# A nanobody at the helix-end surface of a GAF domain-containing protein

The target contains a single cysteine, which lies at the end of a helix where the chain turns into a loop of hydrophobic residues. The nanobody (VHH) studied here settles around that cysteine. The target is a GAF domain-containing protein from Phyllobacteriaceae. All structures and outcomes below were computed by a structure prediction model, and none has been tested at the bench.

Target sequence: MTMKLSGHDVDLDEPATVYEDRFTPGLFFSHLSQAIRYVACIPIGKQSGSVSIVSQSGLQFGVAEINVLHDHLLRSRAAKANPTAF

Starting nanobody: EVQLVESGGGLVRAGGSLRLSCAASLRDPDDIILKMGWFRQDPGKEREFVAAIITIVGRTSYPDSVKGRFTISKDNARNAVYLQMNNLKPEDTAVYYCAVLGGAYPREEDVEYWGQGTQVTVSS

Co-folded model of the target and the binder:
Amino acid sequence: MTMKLSGHDVDLDEPATVYEDRFTPGLFFSHLSQAIRYVACIPIGKQSGSVSIVSQSGLQFGVAEINVLHDHLLRSRAAKANPTAF
Amino acid sequence: EVQLVESGGGLVRAGGSLRLSCAASLRDPDDIILKMGWFRQDPGKEREFVAAIITIVGRTSYPDSVKGRFTISKDNARNAVYLQMNNLKPEDTAVYYCAVLGGAYPREEDVEYWGQGTQVTVSS
């Protein structure tokens, strides 16, 4: 699944790595969508403020981009779970 | 899709202990369980957060009402989570629900999947 963000095509199915801060080793996910969902599960008070996701294709996402992508994922899951709801 | 099955509820005297179990089964191979937790509910009230765990890193959270008495854990070999409840009080009496969570804060509206519930009754 792809979408456009900041002029880039974003492939939500490609692998990606989450960096919770610059001192923590990256946490690998088979799909960028999983990495985005993982970051959404971290309480704001425990995030470093420098959390990022790096996709296999080399795109880098900060908090603002992650929030936009997560909102997209939530809408896509709601539509799939409830196809008659429009 | 995820199915959640709770067990371990029952009747116990105040000061006693119970261990709840929740077995998760995944249908979609692309689904992963990132956060699980427990909520409890008295009849006619909203569900109250009890415990959560971020499954990959093992980070836990609890409200003050149960902190120090309740412990959530995960058994990777069994694809299960547990709630150890110690020093139980009559006010802990409730139906306890296992949940898959999708958000940073443990809100009922952010639960993706619920279990069926298991009754815990604490007699004084």
């Amino acid at each position: 699944m792809t979408m456009k963000l900041s002029g880039h095509d974003v492939d939500l199915d490609e692998p990606a790595t989450v960096y919770e801060d610059r001192f923590t080793p990256g946490l690998f996910f088979s799909h960028l969508s999983q990495a985005i969902r993982y970051v959404a599960c971290i309480p704001i008070g425990k995030q470093s403020g420098s959390v990022s996701i790096v996709s296999q294709s080399g795109l880098q996402f900060g908090v603002a981009e992650i929030n936009v992508l997560h909102d997209h994922l939530l809408r896509s899951r709601a539509a799939k779970a409830n196809p008659t709801a429009f | 899709e995820v199915q959640l099955v709770e067990s371990g509820g029952g009747l116990v005297r105040a000061g006693g202990s119970l261990r709840l179990s929740c077995a998760a089964s995944l249908r979609d191979p692309d689904d992963i369980i990132l956060k699980m937790g427990w909520f409890r509910q008295d009849p006619g009230k909203e569900r109250e957060f009890v415990a959560a765990i971020i499954t990959i890193v093992g980070r836990t959270s609890y409200p003050d009402s149960v902190k120090g008495r309740f412990t959530i854990s995960k058994d990777n070999a069994r694809n299960a989570v547990y709630l150890q409840m110690n020093n139980l009080k009559p006010e802990d009496t409730a139906v306890y629900y296992c949940a898959v969570l999708g958000g940073a804060y443990p809100r009922e509206e952010d639960v993706e999947y619920w279990g069926q519930g298991t009754q815990v009754t604490v007699s004084s």

Binder residues are counted sequentially along the chain, not by an antibody numbering scheme.

## The starting interface

The cysteine is C41. In the starting model, binder K35 (CDR1) rested against it and hydrogen-bonded through its side chain to the C41 backbone. Beside K35, binder L34 covered target R37 and Y38, while I32 touched F29 and Q34. CDR2 placed I54 on Y38, I56 on the strand residues L27 and F29, and R59 in a salt bridge with E20. In CDR3, A104 paired backbone to backbone with A40, Y105 lay over P43 and I44, and E112 formed a salt bridge with R77. This design served as the first template.

## CDR1 centre and the CDR2 edge

The predicted affinity of the L34S/I54V mutant for the target decreased greatly, so the template stood. In the template, binder L34 covered target R37 and Y38, and I54 also sat on Y38. The model gave no reliable placement for the mutant, so its new contacts cannot be read. Both substitutions removed hydrophobic bulk facing Y38, which probably weakened that patch, but their effects cannot be separated.

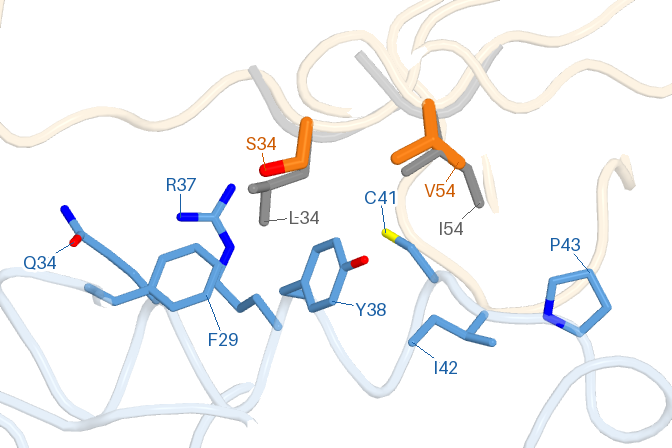
Close-up of L34S/I54V laid onto the earlier design's pose, with the old side chains gray, the new ones orange and target residues F29, Q34, R37, Y38, C41, I42 and P43 blue. The close-ups each come from a single predicted structure, whose polar contacts are dashed; the text follows the consensus of the predictions, so the two can differ.

L34I yielded a binder that, compared to the template, was predicted to grip the target far more firmly, and it became the new template. Isoleucine kept the contacts of binder L34 with target R37 and Y38 and added one with C41. Binder A104, in CDR3, also came to rest on target I44. The two side chains are equally hydrophobic in broad terms, so the gain probably reflects the better fit of isoleucine's branched shape.

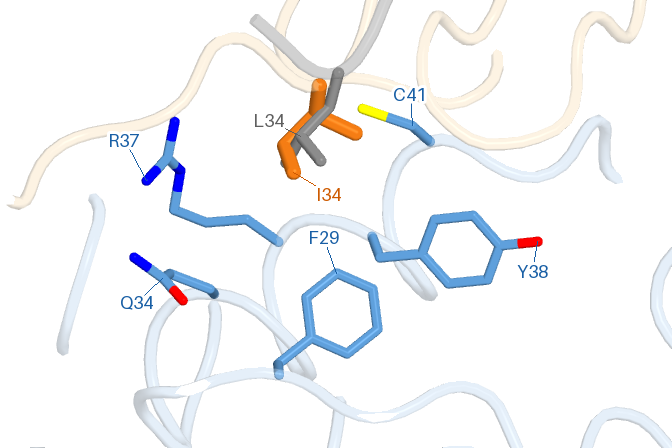
Close-up of L34I beside target residues F29, Q34, R37, Y38 and C41.

R59K/Y113I rendered the binder much less potent at binding the target, by prediction, and the template was kept. Binder R59 had held a salt bridge with target E20 at the CDR2 edge, and Y113, late in CDR3, had hydrogen-bonded to R77. The mutant's pose was too uncertain to show what replaced them. Lysine keeps the positive charge, but isoleucine cannot form a side-chain hydrogen bond, so the loss at Y113 is one plausible cause. The pair does not reveal which substitution did the damage.

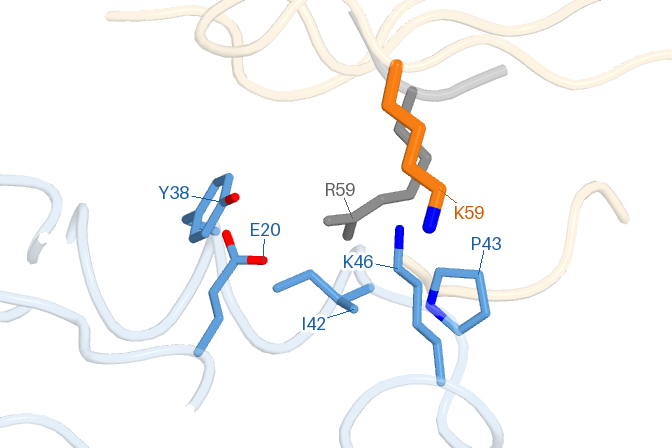
Close-up of R59K beside target residues E20, Y38, I42, P43 and K46.

## The CDR3 glycines and their CDR1 neighbours

The G103V mutant's affinity for the target was predicted to decrease greatly, leaving the template unchanged. Binder G103 made only slight contact with target A40 and C41. With valine there, the model no longer settled on a dependable arrangement. The likeliest reason is size: this close to the helix end, there may be no room for a branched side chain.

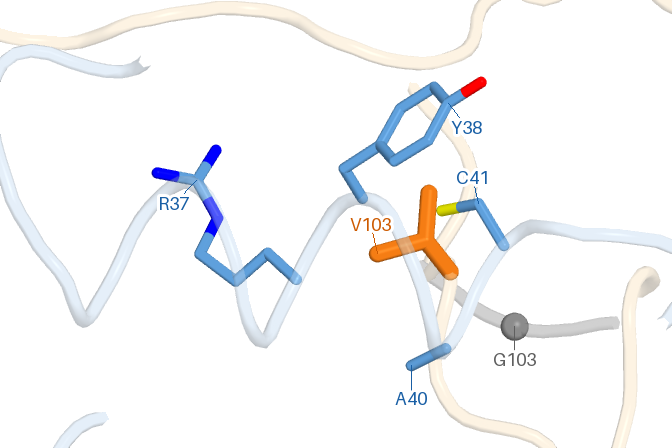
Close-up of G103V laid onto the earlier design's pose, beside target residues R37, Y38, A40 and C41.

G102Y yielded a binder predicted to grip the target just as firmly as the template, which was therefore retained. Binder G102 had only grazed target A40, C41 and H70, whereas the tyrosine lay against L74. Elsewhere, binder D31 gained a salt bridge with target R77, and I54 gained a contact with C41. The contacts do not explain why these additions brought no predicted benefit.

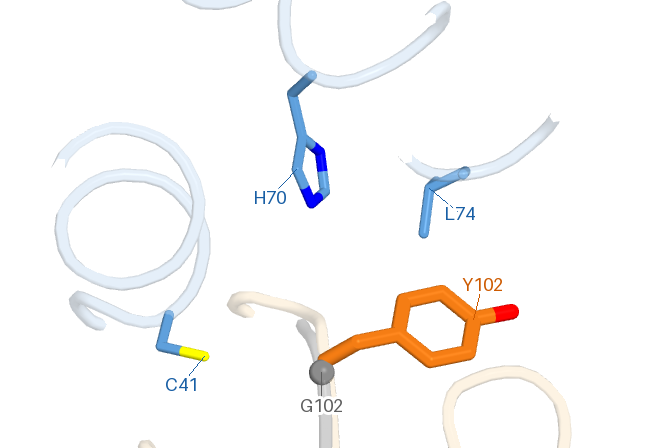
Close-up of G102Y beside target residues C41, H70 and L74.

K35R rendered the binder far less potent at binding the target in the model, and lysine stayed in the template. Binder K35 had both touched target C41 and hydrogen-bonded to its backbone. Arginine kept the contact but lost the hydrogen bond. Nearby, binder A104 shifted from target I44 to C41. Both side chains are positively charged, so the cost probably came from the larger arginine failing to reproduce lysine's hydrogen bond.

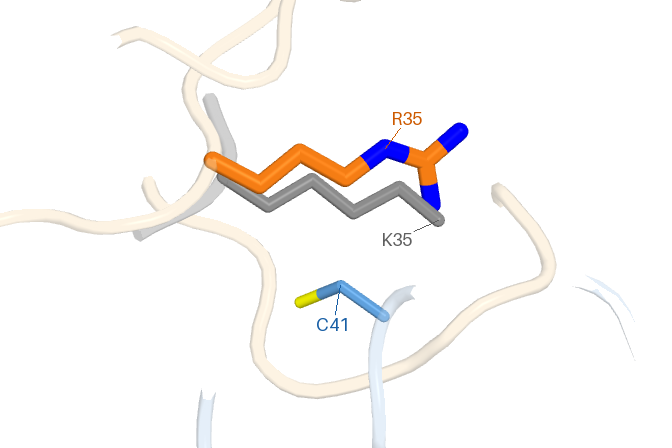
Close-up of K35R beside target residue C41.

The I34L/G102P mutant's affinity was predicted to decrease greatly, and neither substitution was carried forward. Binder I34 had covered target R37, Y38 and C41, while G102 had made light contact with A40, C41 and H70. No trustworthy pose emerged for the mutant. Proline is much more rigid than glycine and may have disturbed the CDR3 loop, but the return to leucine at position 34 could also have contributed.

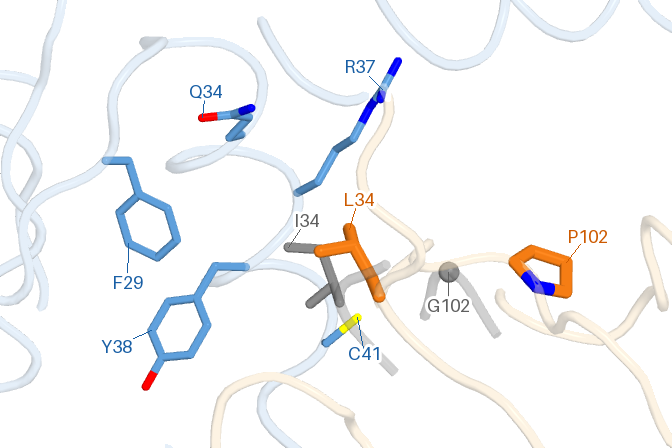
Close-up of I34L/G102P beside target residues F29, Q34, R37, Y38 and C41.

I34L/A104P yielded a binder that, compared to the template, was predicted to grip the target less firmly, so the template remained in place. Leucine at position 34 touched target R37 but lost Y38 and C41. Proline at position 104 still lay on target P43 and I44, but the backbone pairing with A40 was gone. Proline's backbone has less capacity for hydrogen bonding than alanine's, which probably accounts for that loss. How much each substitution cost is unresolved.

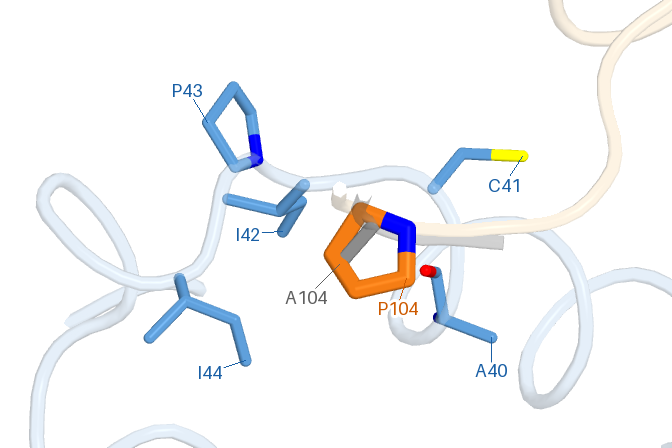
Close-up of A104P beside target residues A40, C41, I42, P43 and I44.

G103F rendered the binder much less potent at binding the target, again by prediction, and the glycine was retained. Binder G103 offered only a light touch to target A40 and C41, and the phenylalanine mutant had no clearly defined pose. Phenylalanine is hydrophobic, as are several of the surrounding target residues, so a polarity mismatch seems an unlikely cause. Its bulk is the more plausible one.

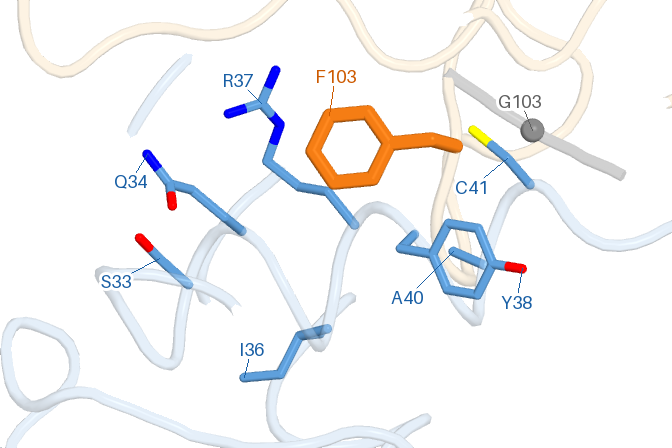
Close-up of G103F laid onto the earlier design's pose, beside target residues S33, Q34, I36, R37, Y38, A40 and C41.

The I54A/G103S mutant's affinity for the target was predicted to fall sharply, and the template was left as it was. Binder I54 had rested on target Y38, and G103 had lightly touched A40 and C41. The model did not place the mutant with confidence. Alanine offers Y38 far less hydrophobic surface than isoleucine, and serine adds a side chain where there had been none. Either change could have contributed.

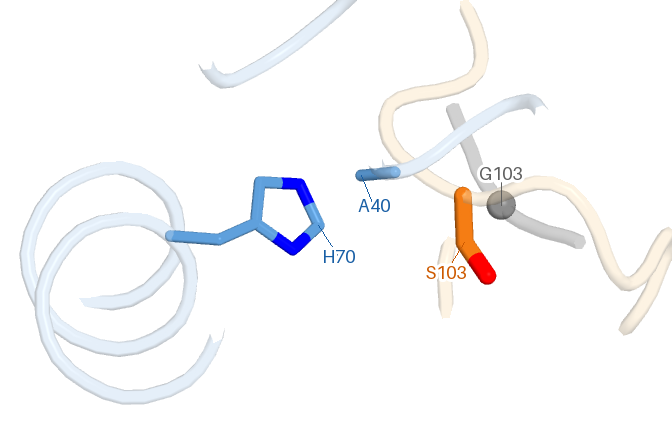
Close-up of G103S beside target residues A40 and H70.

K35R/G102S yielded a binder predicted to grip the target less firmly than the template, so both original residues stayed. Arginine at position 35 again touched target C41 without the hydrogen bond to its backbone. Serine at position 102 gained a backbone hydrogen bond to target H70. Binder D31 formed a salt bridge with target R77, and A104 moved from I44 to C41 and I42. The missing lysine hydrogen bond probably contributed to the loss, since K35R alone was also unfavorable, but the separate effect of G102S is unknown.

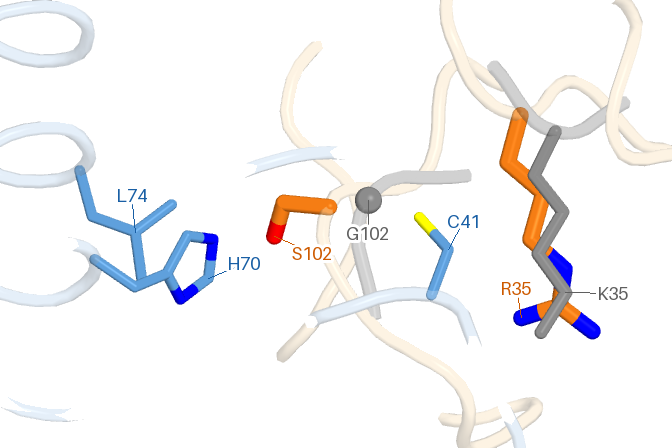
Close-up of K35R/G102S beside target residues C41, H70 and L74.

## CDR2 against the strand, and CDR1 position 34

V57Y rendered the binder far less potent at binding the target in the predictions, and valine was kept. Binder V57 had rested on target Y38. The tyrosine kept that contact, reached L27 and hydrogen-bonded to E20, yet neighbouring binder I54 lost its hold on Y38. The larger side chain may have displaced I54, so that the new contacts did not repay the disruption.

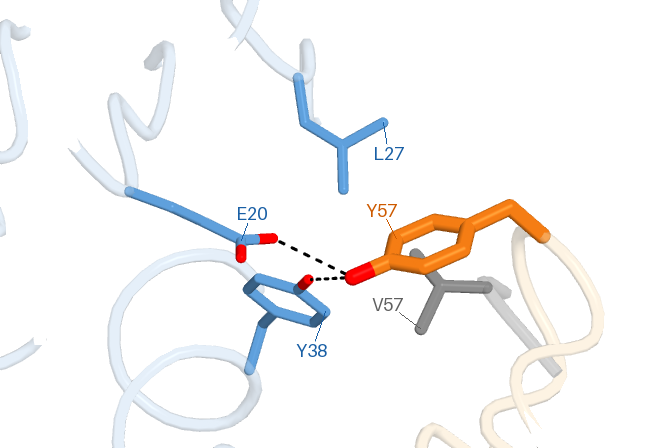
Close-up of V57Y beside target residues E20, L27 and Y38.

The I56D mutant's affinity for the target was predicted to decrease greatly, and the template did not change. Binder I56 had lain against target L27 and F29, a hydrophobic stretch of strand. With aspartate, the model produced no pose firm enough to interpret. A short, negatively charged side chain is probably a poor substitute for isoleucine on such a surface.

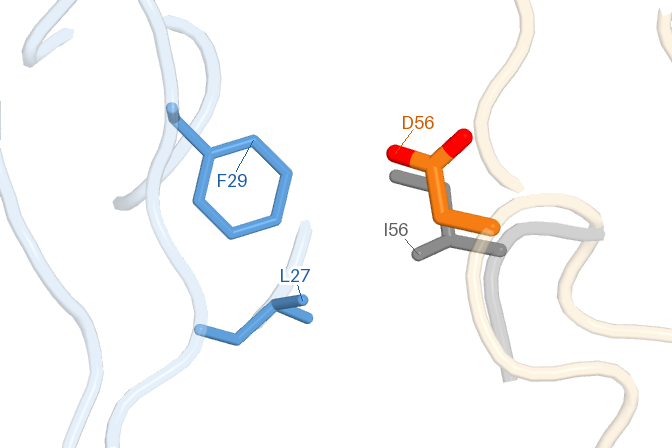
Close-up of I56D beside target residues L27 and F29.

V57L yielded a binder that, compared to the template, was predicted to grip the target less firmly, and the substitution was dropped. Leucine maintained the contact with target Y38, but in CDR3 both A104 and Y105 lost their contacts with target I44. Those losses fit a weaker interface. The contacts do not show how a modest enlargement in CDR2 led to them.

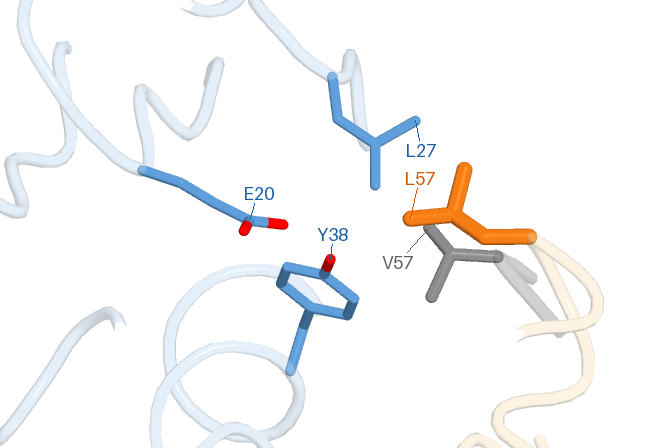
Close-up of V57L beside target residues E20, L27 and Y38.

I34T rendered the binder much less potent at binding the target, according to the model, so isoleucine stayed. Binder I34 had covered target R37, Y38 and C41, and the threonine mutant lacked a well-determined pose. Threonine is also branched, but it is smaller and carries a hydroxyl group. The loss of hydrophobic surface is therefore the likely cause.

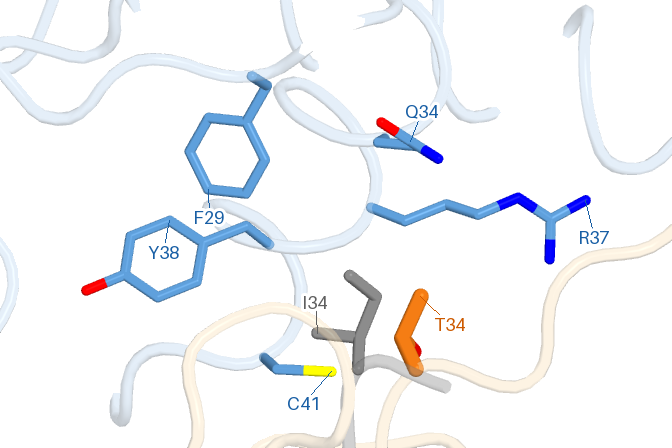
Close-up of I34T beside target residues F29, Q34, R37, Y38 and C41.

## The CDR3 rim and the CDR2 strand contact

The G102K/Y105E mutant's affinity for the target was predicted to increase, and both substitutions entered the template. Binder K102 lay along target L74, where glycine had only grazed A40, C41 and H70. Binder E105 kept the contact of Y105 with target I44 and added a side-chain hydrogen bond to the I44 backbone. Two salt bridges also appeared, from binder D28 to target K80 and from D31 to R77. Against these gains, binder D30 lost its backbone hydrogen bond to Q34, I32 lost F29 and I56 lost L27. The added polar and charged contacts probably outweighed those losses, but the two substitutions were not tested apart.

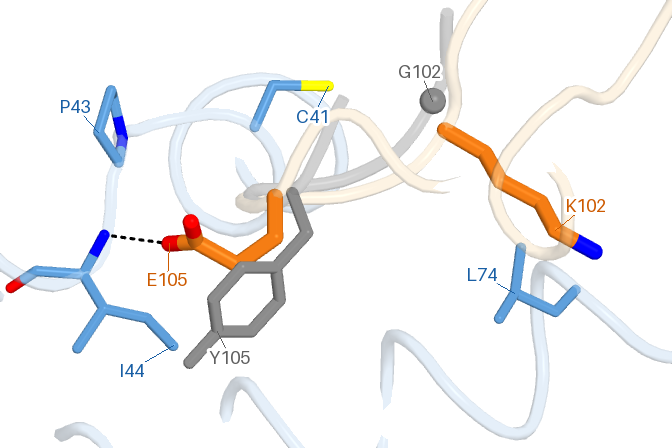
Close-up of G102K/Y105E beside target residues C41, P43, I44 and L74.

I56R yielded a binder that, compared to the template, was predicted to grip the target more firmly, and arginine was carried forward. In this template, binder I56 had touched target F29 and Y38. Arginine instead lay on L27 and hydrogen-bonded through its side chain to the F28 backbone, while the salt bridge between binder D28 and target K80 disappeared. Arginine is long, with a hydrophobic stem and a polar end, which probably let it serve both the greasy strand surface and its backbone.

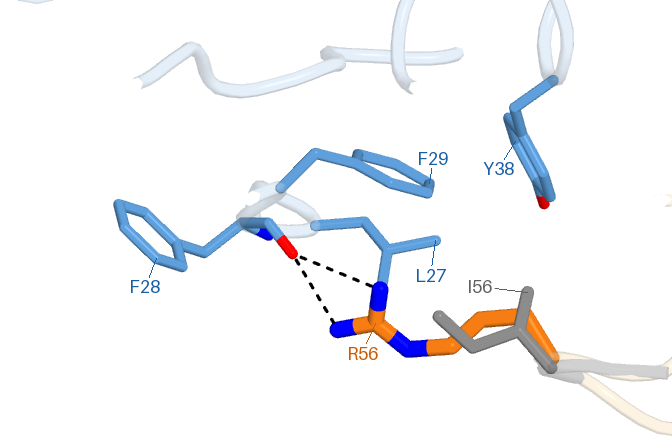
Close-up of I56R beside target residues L27, F28, F29 and Y38.

R59Y/E105S rendered the binder less potent at binding the target, by prediction, and the template was unchanged. Tyrosine at position 59 replaced the salt bridge with target E20 by a hydrogen bond and also touched E20 and K46. Serine at position 105 held no lasting contact with the target, where E105 had engaged I44. Binder I54 gained a contact with C41. Serine's short side chain offers a simple reason for the loss at I44, but the cost of each substitution remains unknown.

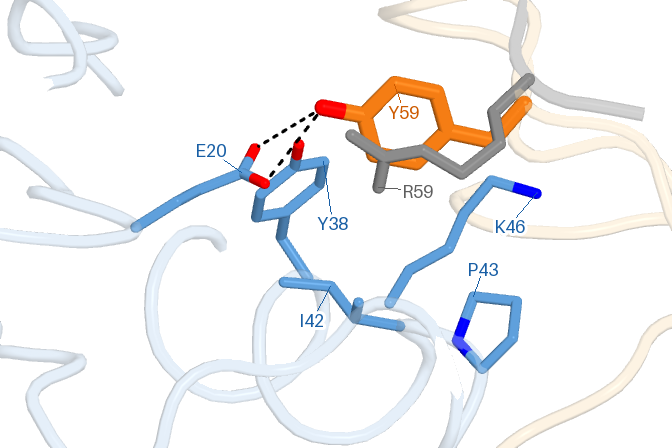
Close-up of R59Y beside target residues E20, Y38, I42, P43 and K46.

The G103H mutant's affinity for the target was predicted to decrease greatly, and glycine stayed in the template. Binder G103 had only brushed target A40 and C41, and histidine left the model without a convincing pose. As histidine is a bulky, polar residue, lack of space is again the likely explanation.

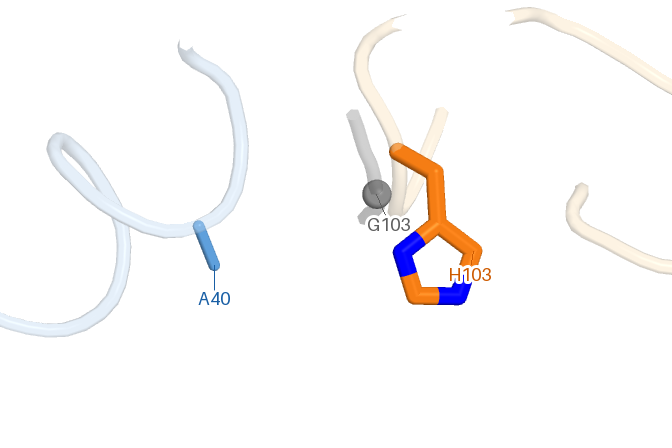
Close-up of G103H beside target residue A40.

## The final interface

The best design carried L34I, I56R, G102K and Y105E, and was predicted to bind far more strongly than the starting nanobody. In its confidently modelled interface, binder D31 formed salt bridges with target R37 and R77, joining E112 at R77.

Final nanobody: EVQLVESGGGLVRAGGSLRLSCAASLRDPDDIIIKMGWFRQDPGKEREFVAAIITRVGRTSYPDSVKGRFTISKDNARNAVYLQMNNLKPEDTAVYYCAVLKGAEPREEDVEYWGQGTQVTVSS

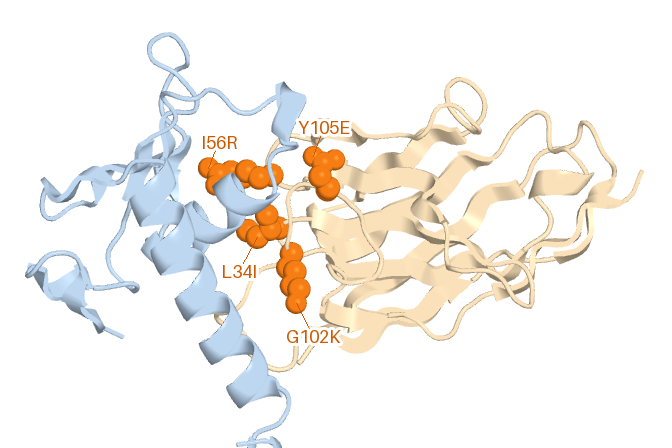
The whole final complex, with the target pale blue, the binder pale orange and the side chains that differ from the start shown as orange spheres.

## What this target wants from a binder

The predictions favor a compact hydrophobic centre framed by charged and hydrogen-bonding contacts.

At binder position 34, they favor isoleucine, which covers target R37, Y38 and C41. Leucine was clearly inferior in the direct comparison, and threonine was much worse. At position 35, they favor lysine, whose side chain holds the C41 backbone. Arginine lost that bond both times it was tried.

In CDR2, valine at position 57 was preferred over leucine and tyrosine, so added bulk there is best avoided. Position 56 faces the strand around L27 and F28. Arginine improved on isoleucine there, while short, acidic aspartate did badly. Position 54 seems to suit a sizeable hydrophobic residue against Y38, though its smaller replacements were tested only alongside other changes. Arginine at position 59 pairs with E20, and both of its replacements accompanied losses, again in combination with other edits.

In CDR3, position 103 is best left as glycine: valine, phenylalanine and histidine each failed alone, and serine failed in a pair. Position 102 is more permissive. Tyrosine was neutral, and lysine was part of an improvement made together with glutamate at position 105. That glutamate holds the I44 backbone, and its replacement by serine coincided with a loss, although another edit was present. Alanine at position 104 keeps a backbone pairing with A40 that proline lost. Acidic residues at positions 31 and 112 suit the target's arginines, R37 and R77, but neither position was varied, so their importance is inferred from contacts alone.